# Design review: a nanobody against ketosteroid isomerase

The starting design was a nanobody that lay side-on against ketosteroid isomerase from Alphaproteobacteria, using its framework as well as its CDR loops. All structures and binding outcomes here were predicted by computation, and none was measured.

Target sequence: MTMPKIVASYFEADHRNDADALMDTFTTDAVVDDERSLHQGQEAIRTWWTAAKQASQFVLRPLDVKTDGNVSHVRASVSGAFAGSPITLTHTFTITDEKITKLEIN

Starting nanobody: QLQLVESGGGLVQAGGSMRLSCAASGTSDIKWMGWHRQAPGKQRELVARITDGSTYYDDSVKGRFTISRDNTKNTVYLQMNSLKVEDTAVYYCAAALSDYVSPFSPSAYYWGQGTQVTVSS

In silico complex, binder last:
Amino acid sequence: MTMPKIVASYFEADHRNDADALMDTFTTDAVVDDERSLHQGQEAIRTWWTAAKQASQFVLRPLDVKTDGNVSHVRASVSGAFAGSPITLTHTFTITDEKITKLEIN
Amino acid sequence: QLQLVESGGGLVQAGGSMRLSCAASGTSDIKWMGWHRQAPGKQRELVARITDGSTYYDDSVKGRFTISRDNTKNTVYLQMNSLKVEDTAVYYCAAALSDYVSPFSPSAYYWGQGTQVTVSS
């Protein structure tokens, strides 16, 4: 399965710890649903991602991709400073106009 | 402080059923409870999660597994039907408190010790 370019850009920005590049992958009104914690809009998402990096220093490694229309399901290994690391979490990206409008993590 | 105790695992034939239980003690302010599993050679993966208002299931178990919760006992159950060999794993109960300070969900998890489920053909 081929990863959409915007999704690849998300993981590349995350790997480099580049908050500006990460935020460029999202639409202005995008939503992140991180295990039923909602973060809406550019500032909330930046705060969520920055705080998560600081708290756990997590590293994402994509394992596989399944794309269905404008939705991509990426199973990713998440490792970091937390009990039970590493853990596999599914990142579900909804893409509109080559930007991420919703990211669900489960 | 919070302790999670799983029970109900064991050996079962493919096509069979099994019910897991997880009791939480030490607090009543739980945001969600759920089950993860770790198959041999794999990482822990979400199986099912329940909150006050919703349930979530991994696609691999939808229609076969049912998560339920008894709030009066802070106990969550996983009813597993139509079991497959691929369901063989250690099943871990997980919970998050309503007022956790970390925004990244895995760092807020409390884990049980795990219970083995083995599905034989």
């Amino acid at each position: 399965m081929t990863m959409p370019k915007i999704v690849a850009s998300y993981f590349e920005a995350d790997h480099r710890n580049d908050a500006d590049a990460l935020m460029d992958t999202f639409t202005t009104d995008a939503v992140v649903d991180d295990e039923r914690s909602l973060h809406q809009g550019q500032e909330a998402i930046r705060t969520w991602w920055t705080a998560a990096k600081q708290a756990s220093q997590f590293v994402l490694r994509p394992l596989d991709v399944k794309t269905d229309g404008n939705v991509s399901h990426v199973r990713a290994s998440v490792s970091g400073a937390f009990a039970g690391s590493p853990i596999t979490l599914t990142h579900t990206f909804t893409i509109t106009d080559e930007k991420i409008t919703k990211l669900e993590i489960n | 402080q919070l302790q999670l105790v799983e029970s109900g695992g064991g050996l079962v034939q493919a096509g069979g059923s099994m019910r897991l239980s997880c009791a939480a003690s030490g607090t009543s302010d739980i945001k969600w409870m759920g089950w993860h599993r770790q198959a041999p050679g794999k990482q822990r993966e979400l199986v099912a999660r329940i909150t006050d208002g919703s349930t979530y299931y991994d696609d691999s178990v939808k229609g076969r597994f049912t998560i339920s919760r008894d709030n009066t006992k802070n106990t969550v159950y996983l009813q597993m039907n139509s079991l497959k060999v691929e369901d063989t794993a250690v099943y871990y109960c997980a919970a998050a408190l309503s007022d956790y300070v970390s925004p990244f969900s895995p760092s807020a998890y409390y884990w049980g010790q795990g219970t083995q489920v083995t599905v034989s053909s």

Numbering is sequential along each chain, not by an antibody scheme. Binder framework residues Q43 to L46 lay along the target's strands, and R49 in CDR2 formed a salt bridge with target E35. In CDR3, F104 rested against target A52, F58, V78 and F82.

## Design 1: P106K

Changed by P106K, the binder was predicted to bind far less strongly than the start. This CDR3 proline had packed against target F82 and L89, and the variant had no reliable pose. In the starting arrangement, that nonpolar patch probably suited a charged lysine poorly. The start remained the incumbent, the best design so far.

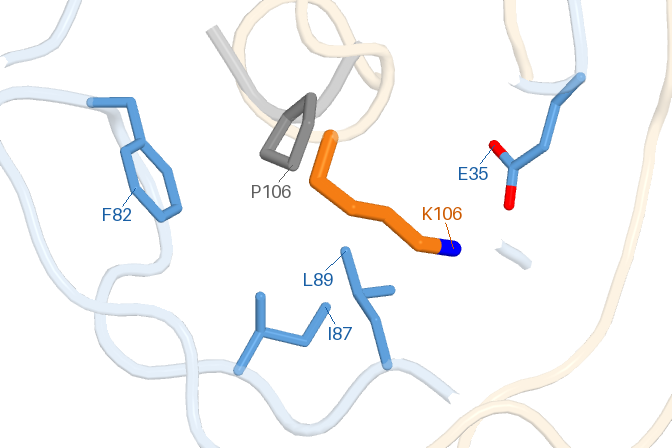
P106K near target E35, F82, I87 and L89, with the old side chain gray, the new one orange and target residues blue. Dashes in these pictures mark polar contacts in a single prediction; the description keeps to bonds found in a majority of the models.

## Design 2: W32K + S105T + S107G

As a result of W32K + S105T + S107G, predicted affinity increased, and this design became the incumbent. In CDR1, W32 had only grazed target E35, whereas lysine made a salt bridge to it and a hydrogen bond to its backbone. In CDR3, position 105 left target E35 to brush F82, and G107 made no lasting contact.

The pose shifted too: binder F104 gained target L89, and binder P106 moved from target F82 to A55. The new charge pair plausibly helped, but none of the changes was tested alone.

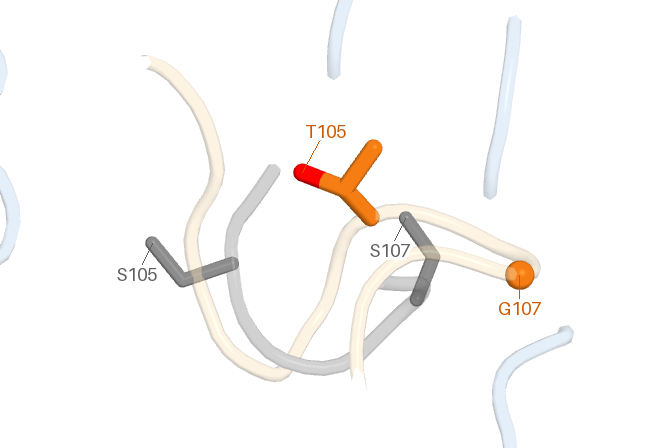
S105T + S107G, with the old binder laid onto the new pose and no target residue close enough to draw.

## Design 3: P106K

Carrying P106K, the binder now outperformed the incumbent in predicted binding, and the change was kept. The proline had been resting on target helix residues A55 and S56. Lysine only skimmed A55, while binder F104 gained packing against target I105 and binder Y109 against target E35. The change that failed in design 1 probably worked here because position 106 had left the nonpolar patch.

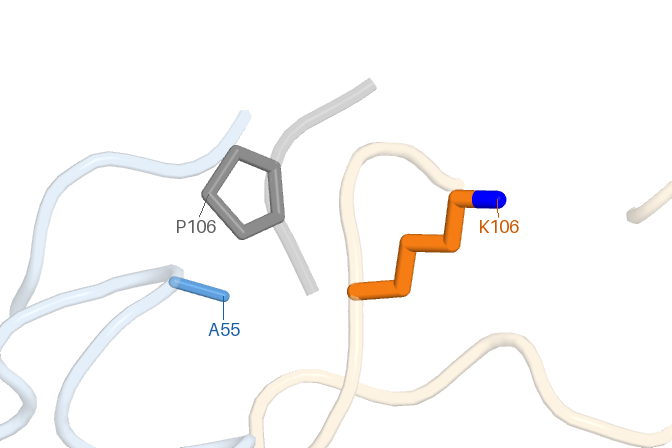
P106K beside target A55, with the old binder laid onto the new pose.

## Design 4: G107K

With G107K in place, the modelled binder fell far short of the incumbent. Glycine had made no stable contact. Lysine brushed target A55, A81 and F82, and binder Q43 lost its packing on target I87. A long, charged side chain may have fitted poorly among these nonpolar neighbours, or the loop may have needed glycine's flexibility.

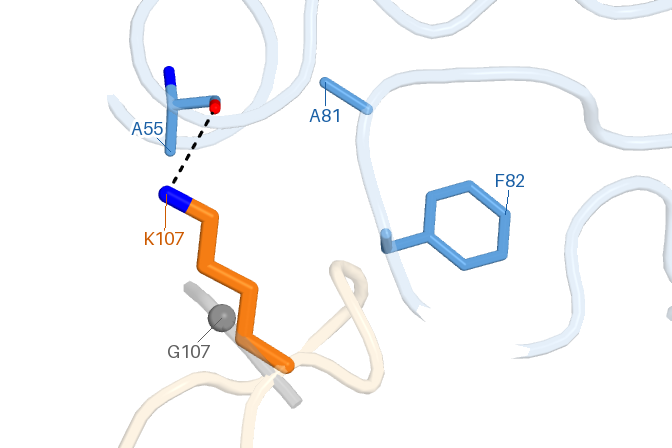
G107K near target A55, A81 and F82.

## Design 5: Y56L + K106I

Given Y56L + K106I, the binder was expected to bind less strongly than the incumbent. Leucine in CDR2 packed against target N106 as tyrosine had, while isoleucine lost lysine's faint contact with target A55. These small differences did not explain the decline.

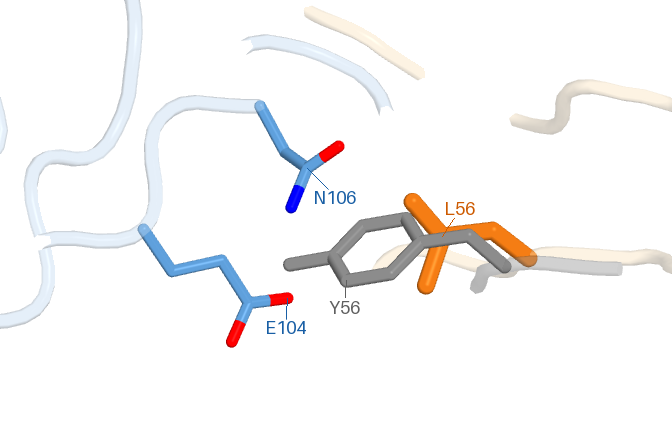
Y56L beside target E104 and N106.

## Design 6: K32Y + Y100R + T105G

After K32Y + Y100R + T105G, computed affinity decreased sharply. Tyrosine gave up both of lysine's bonds to target E35, and the binder sat differently. CDR3 position 100 moved from target S37 to I87, and G105 lay loosely by target D34 and R36. Losing the charge pair may have released the earlier pose, though any of the changes could have contributed.

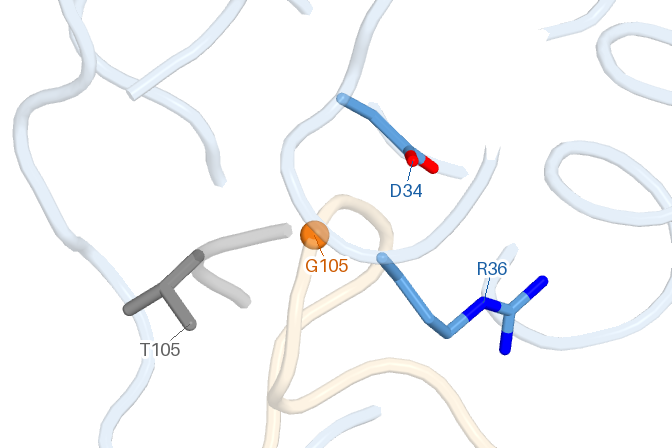
T105G near target D34 and R36, with the old binder laid onto the new pose.

## Design 7: S102L + Y109K

The design carrying S102L + Y109K greatly underperformed the incumbent in predicted binding. In CDR3, leucine could not replace serine's hydrogen bond to target D34. K109 formed a salt bridge with target E35 in place of tyrosine's hydrogen bond and packing, but binder K32 lost its own bridge. The two lysines may have competed for one carboxylate.

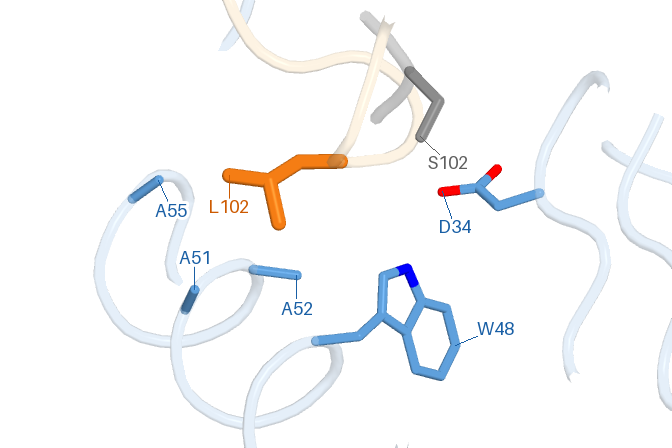
S102L near target D34, W48, A51, A52 and A55, with the old binder laid onto the new pose.

## Design 8: D99W + F104N

With D99W + F104N in place, predicted binding dropped far below the incumbent's, and no dependable pose emerged. In CDR3, D99 had only skirted target E35 and S37, but F104 had filled a largely nonpolar pocket including target W48, F58, V78, L89 and I105. Putting small, polar asparagine there was the likelier cause.

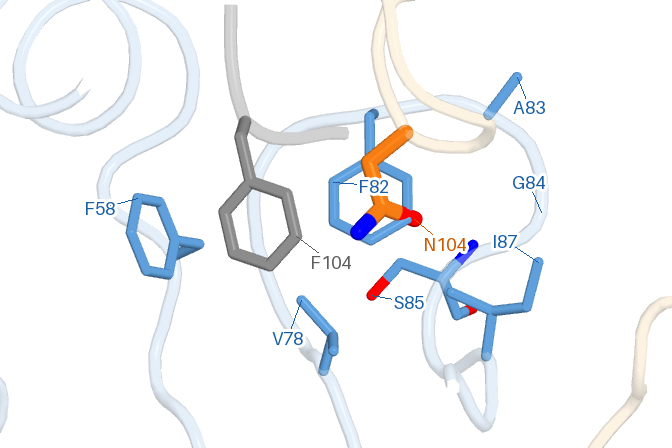
F104N laid onto the earlier design's pose, near target F58, V78, F82 and I87.

## Design 9: K32E + S54D

Changed by K32E + S54D, the binder was predicted to bind much more weakly and could not be placed with confidence. Glutamate replaced the lysine paired with target E35, presumably turning attraction into repulsion. S54 in CDR2 had lightly touched target R36, but adding an acid there did not rescue the design.

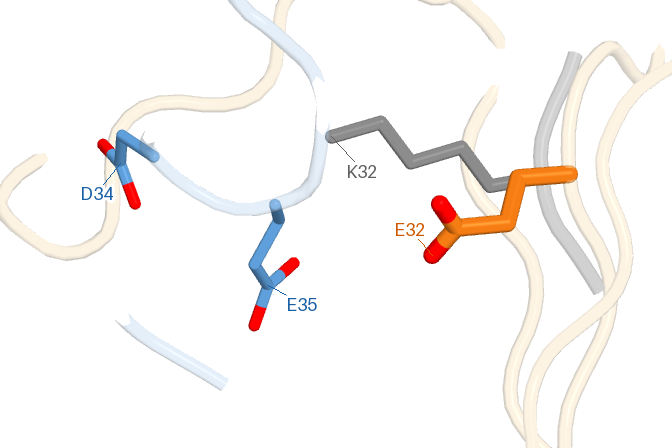
K32E laid onto the earlier design's pose, beside target D34 and E35.

## Design 10: T105R + G107R

As a result of T105R + G107R, modelled affinity fell steeply and the pose became uncertain. T105 had sat at the edge of target D34, W48, A52 and A55, while G107 had no regular partner. Two bulky cations may have crowded the loop that carried binder F104.

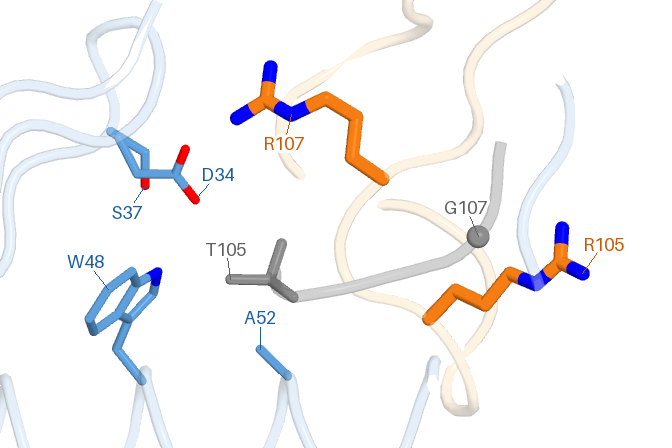
T105R + G107R laid onto the earlier design's pose, near target D34, S37, W48 and A52.

## Design 11: F104E + Y109H

The binder bearing F104E + Y109H trailed the incumbent badly in predicted binding, with no trustworthy pose. Burying a carboxylate in phenylalanine's pocket would probably be costly, and the shorter histidine may have missed tyrosine's hydrogen bond to target E35.

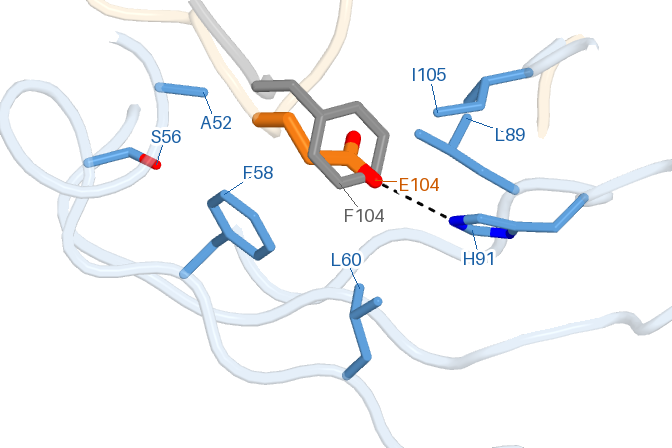
F104E among target F58, L60, L89, H91 and I105.

## Design 12: R49H + P103Q + T105W

With R49H + P103Q + T105W in place, the binder was computed to be far weaker and had no settled pose. R49 had contacted target E35 and N106, and P103 in CDR3 had packed against target I87. Shorter reach at 49, a looser backbone at 103 and bulk at the lightly engaged 105 were all possible causes.

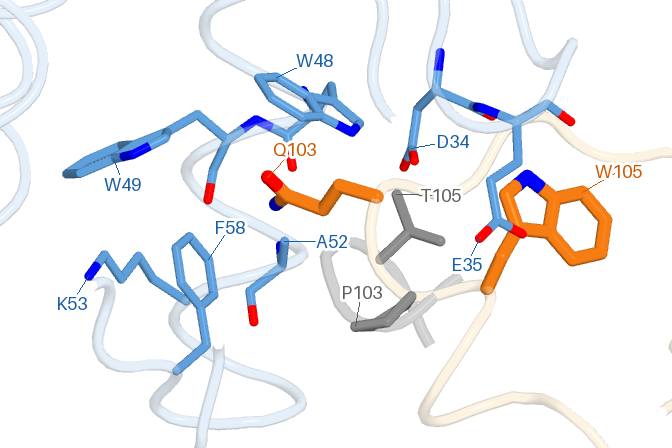
P103Q + T105W laid onto the earlier design's pose, near target D34, E35, W48 and F58.

## Design 13: S102F + T105H + G107S

Given S102F + T105H + G107S, the binder was expected to bind far less strongly, again without a reliable pose. Phenylalanine removed the hydroxyl that had bonded to target D34. All three changes enlarged small residues around binder F104, suggesting that the loop had little spare room.

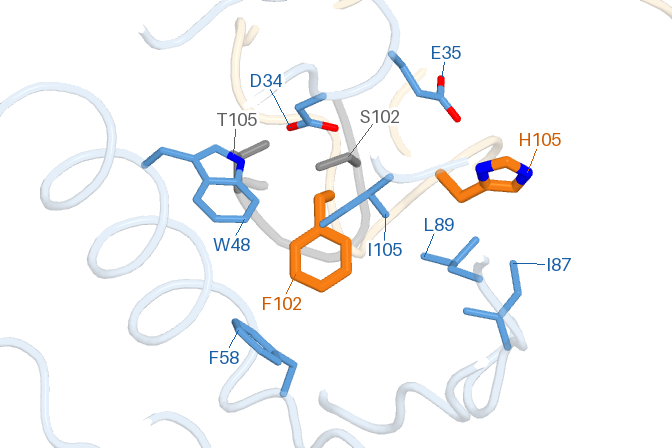
S102F + T105H near target D34, E35, W48, F58 and L89.

## Design 14: Y56M + F104K

Following Y56M + F104K, predicted affinity decreased greatly. Methionine preserved the packing on target N106. Lysine still reached target F58 and V78 and made a backbone hydrogen bond with target S56, but lost the rest of phenylalanine's pocket contacts, which probably accounted for most of the decline.

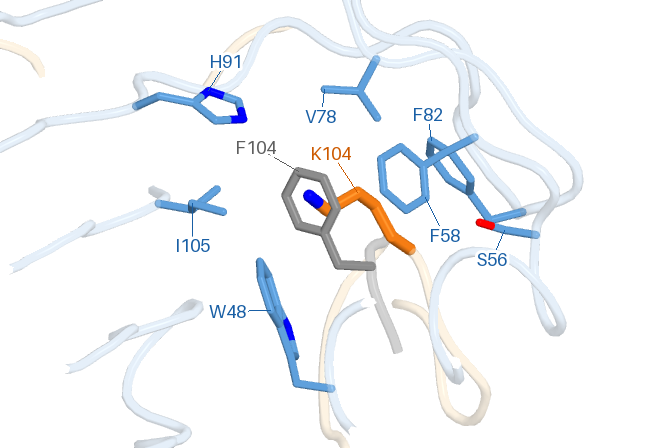
F104K among target W48, S56, F58, V78 and I105.

## Design 15: Y109F

Carrying Y109F alone, the binder underperformed the incumbent in modelled binding. Without the hydroxyl, the hydrogen bond to target E35 disappeared and the ring only grazed target E35 and A83. Binder E45 also lost its packing on target T88. The hydroxyl probably helped hold the ring against the acidic loop.

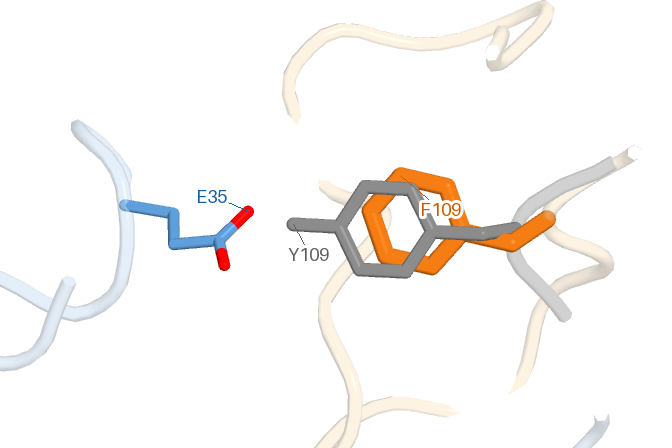
Y109F beside target E35.

## Design 16: Y56F + A108N

With Y56F + A108N in place, the binder was predicted to outbind the incumbent, still design 3, and replaced it. F56 packed against target N106 as before, and CDR3 position 108 had no persistent contact in either form. The only new contact put binder K42 near the like-charged target R75, so the contacts did not explain the gain.

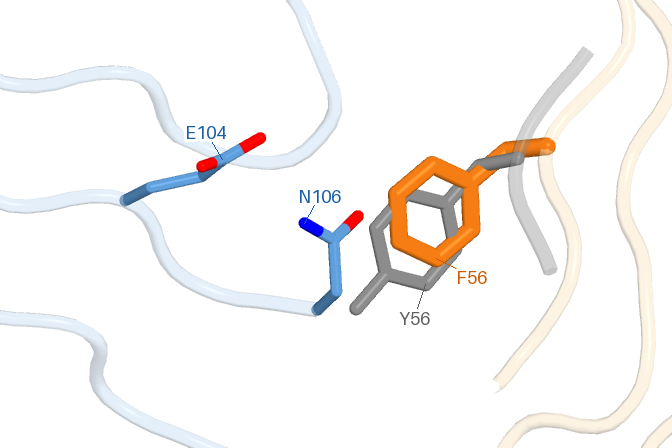
Y56F beside target E104 and N106.

## Design 17: R49Y

Changed by R49Y, the new incumbent was predicted to bind far less strongly. Tyrosine kept the packing on target E35 and the hydrogen bond to target N106, and even reached target R36. It could not form arginine's salt bridge to E35, however, and binder W111 lost its packing on target I87. Charge seemed to matter more here than added packing.

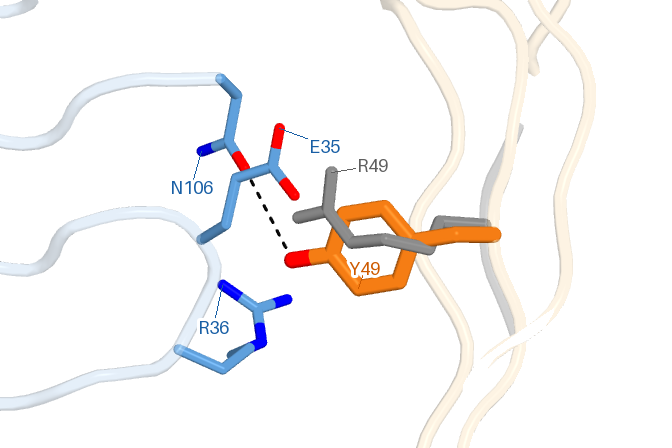
R49Y near target E35, R36 and N106.

## Design 18: F56L + S102K + F104Y

As a result of F56L + S102K + F104Y, computed affinity dropped steeply. Leucine still met target N106, but K102 lost serine's contacts with target D34 and E35. Y104 stayed in the pocket and added a hydrogen bond to target H91. The loss at 102 or the burial of a hydroxyl could have been responsible, as could the missing ring at 56.

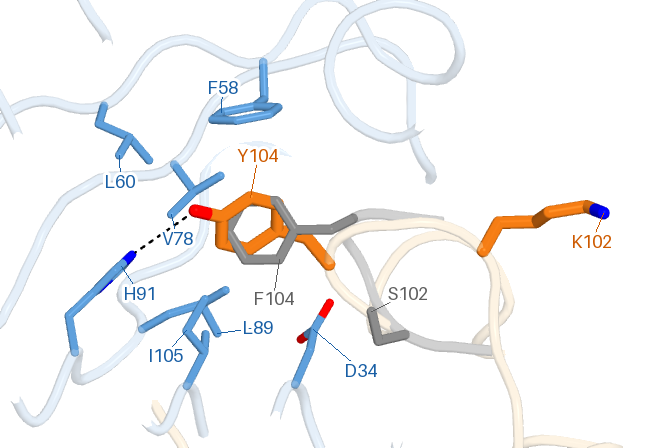
F104Y + S102K near target D34, F58, V78, L89 and H91.

## The final design

Design 16 was the best overall, with a confidently modelled interface and far better predicted binding than the start. It carried W32K + Y56F + S105T + P106K + S107G + A108N.

Final nanobody: QLQLVESGGGLVQAGGSMRLSCAASGTSDIKKMGWHRQAPGKQRELVARITDGSTFYDDSVKGRFTISRDNTKNTVYLQMNSLKVEDTAVYYCAAALSDYVSPFTKGNYYWGQGTQVTVSS

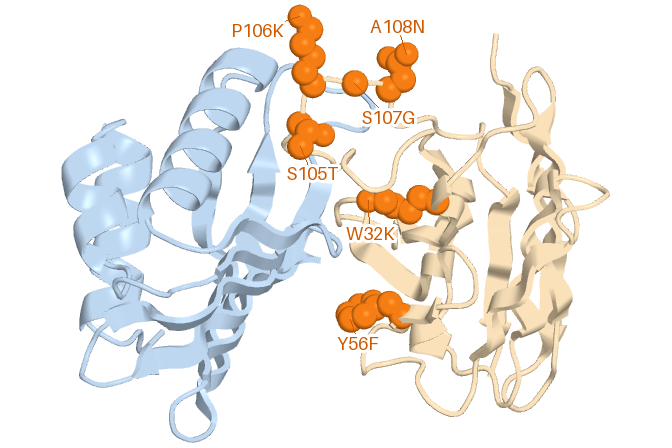
The final complex, with the target pale blue, the binder pale orange and side chains that differ from the start as orange spheres.

## What this target wants

The predictions favored phenylalanine at binder position 104, in the pocket formed by target A52, F58, V78, L89 and I105. Around target E35 they favored the positive charges of binder K32 and R49 and the hydroxyl of Y109, with binder S102 hydrogen bonding to target D34. Of these, only R49 and Y109 were tested by single changes. Binder framework residues Q43 to L46 and W111 held the target's strands and adjoining loop and were never varied.

The better-predicted designs also kept small residues at binder positions 105 and 107 and an aromatic ring at 56. The predictions disfavored designs with polar or charged residues at 104, an acid at 32, or bulk at 102, 105 and 107. Lysine at 106 was favored only once that position had moved away from target F82 and L89, so a rejected change can merit another try after the pose shifts.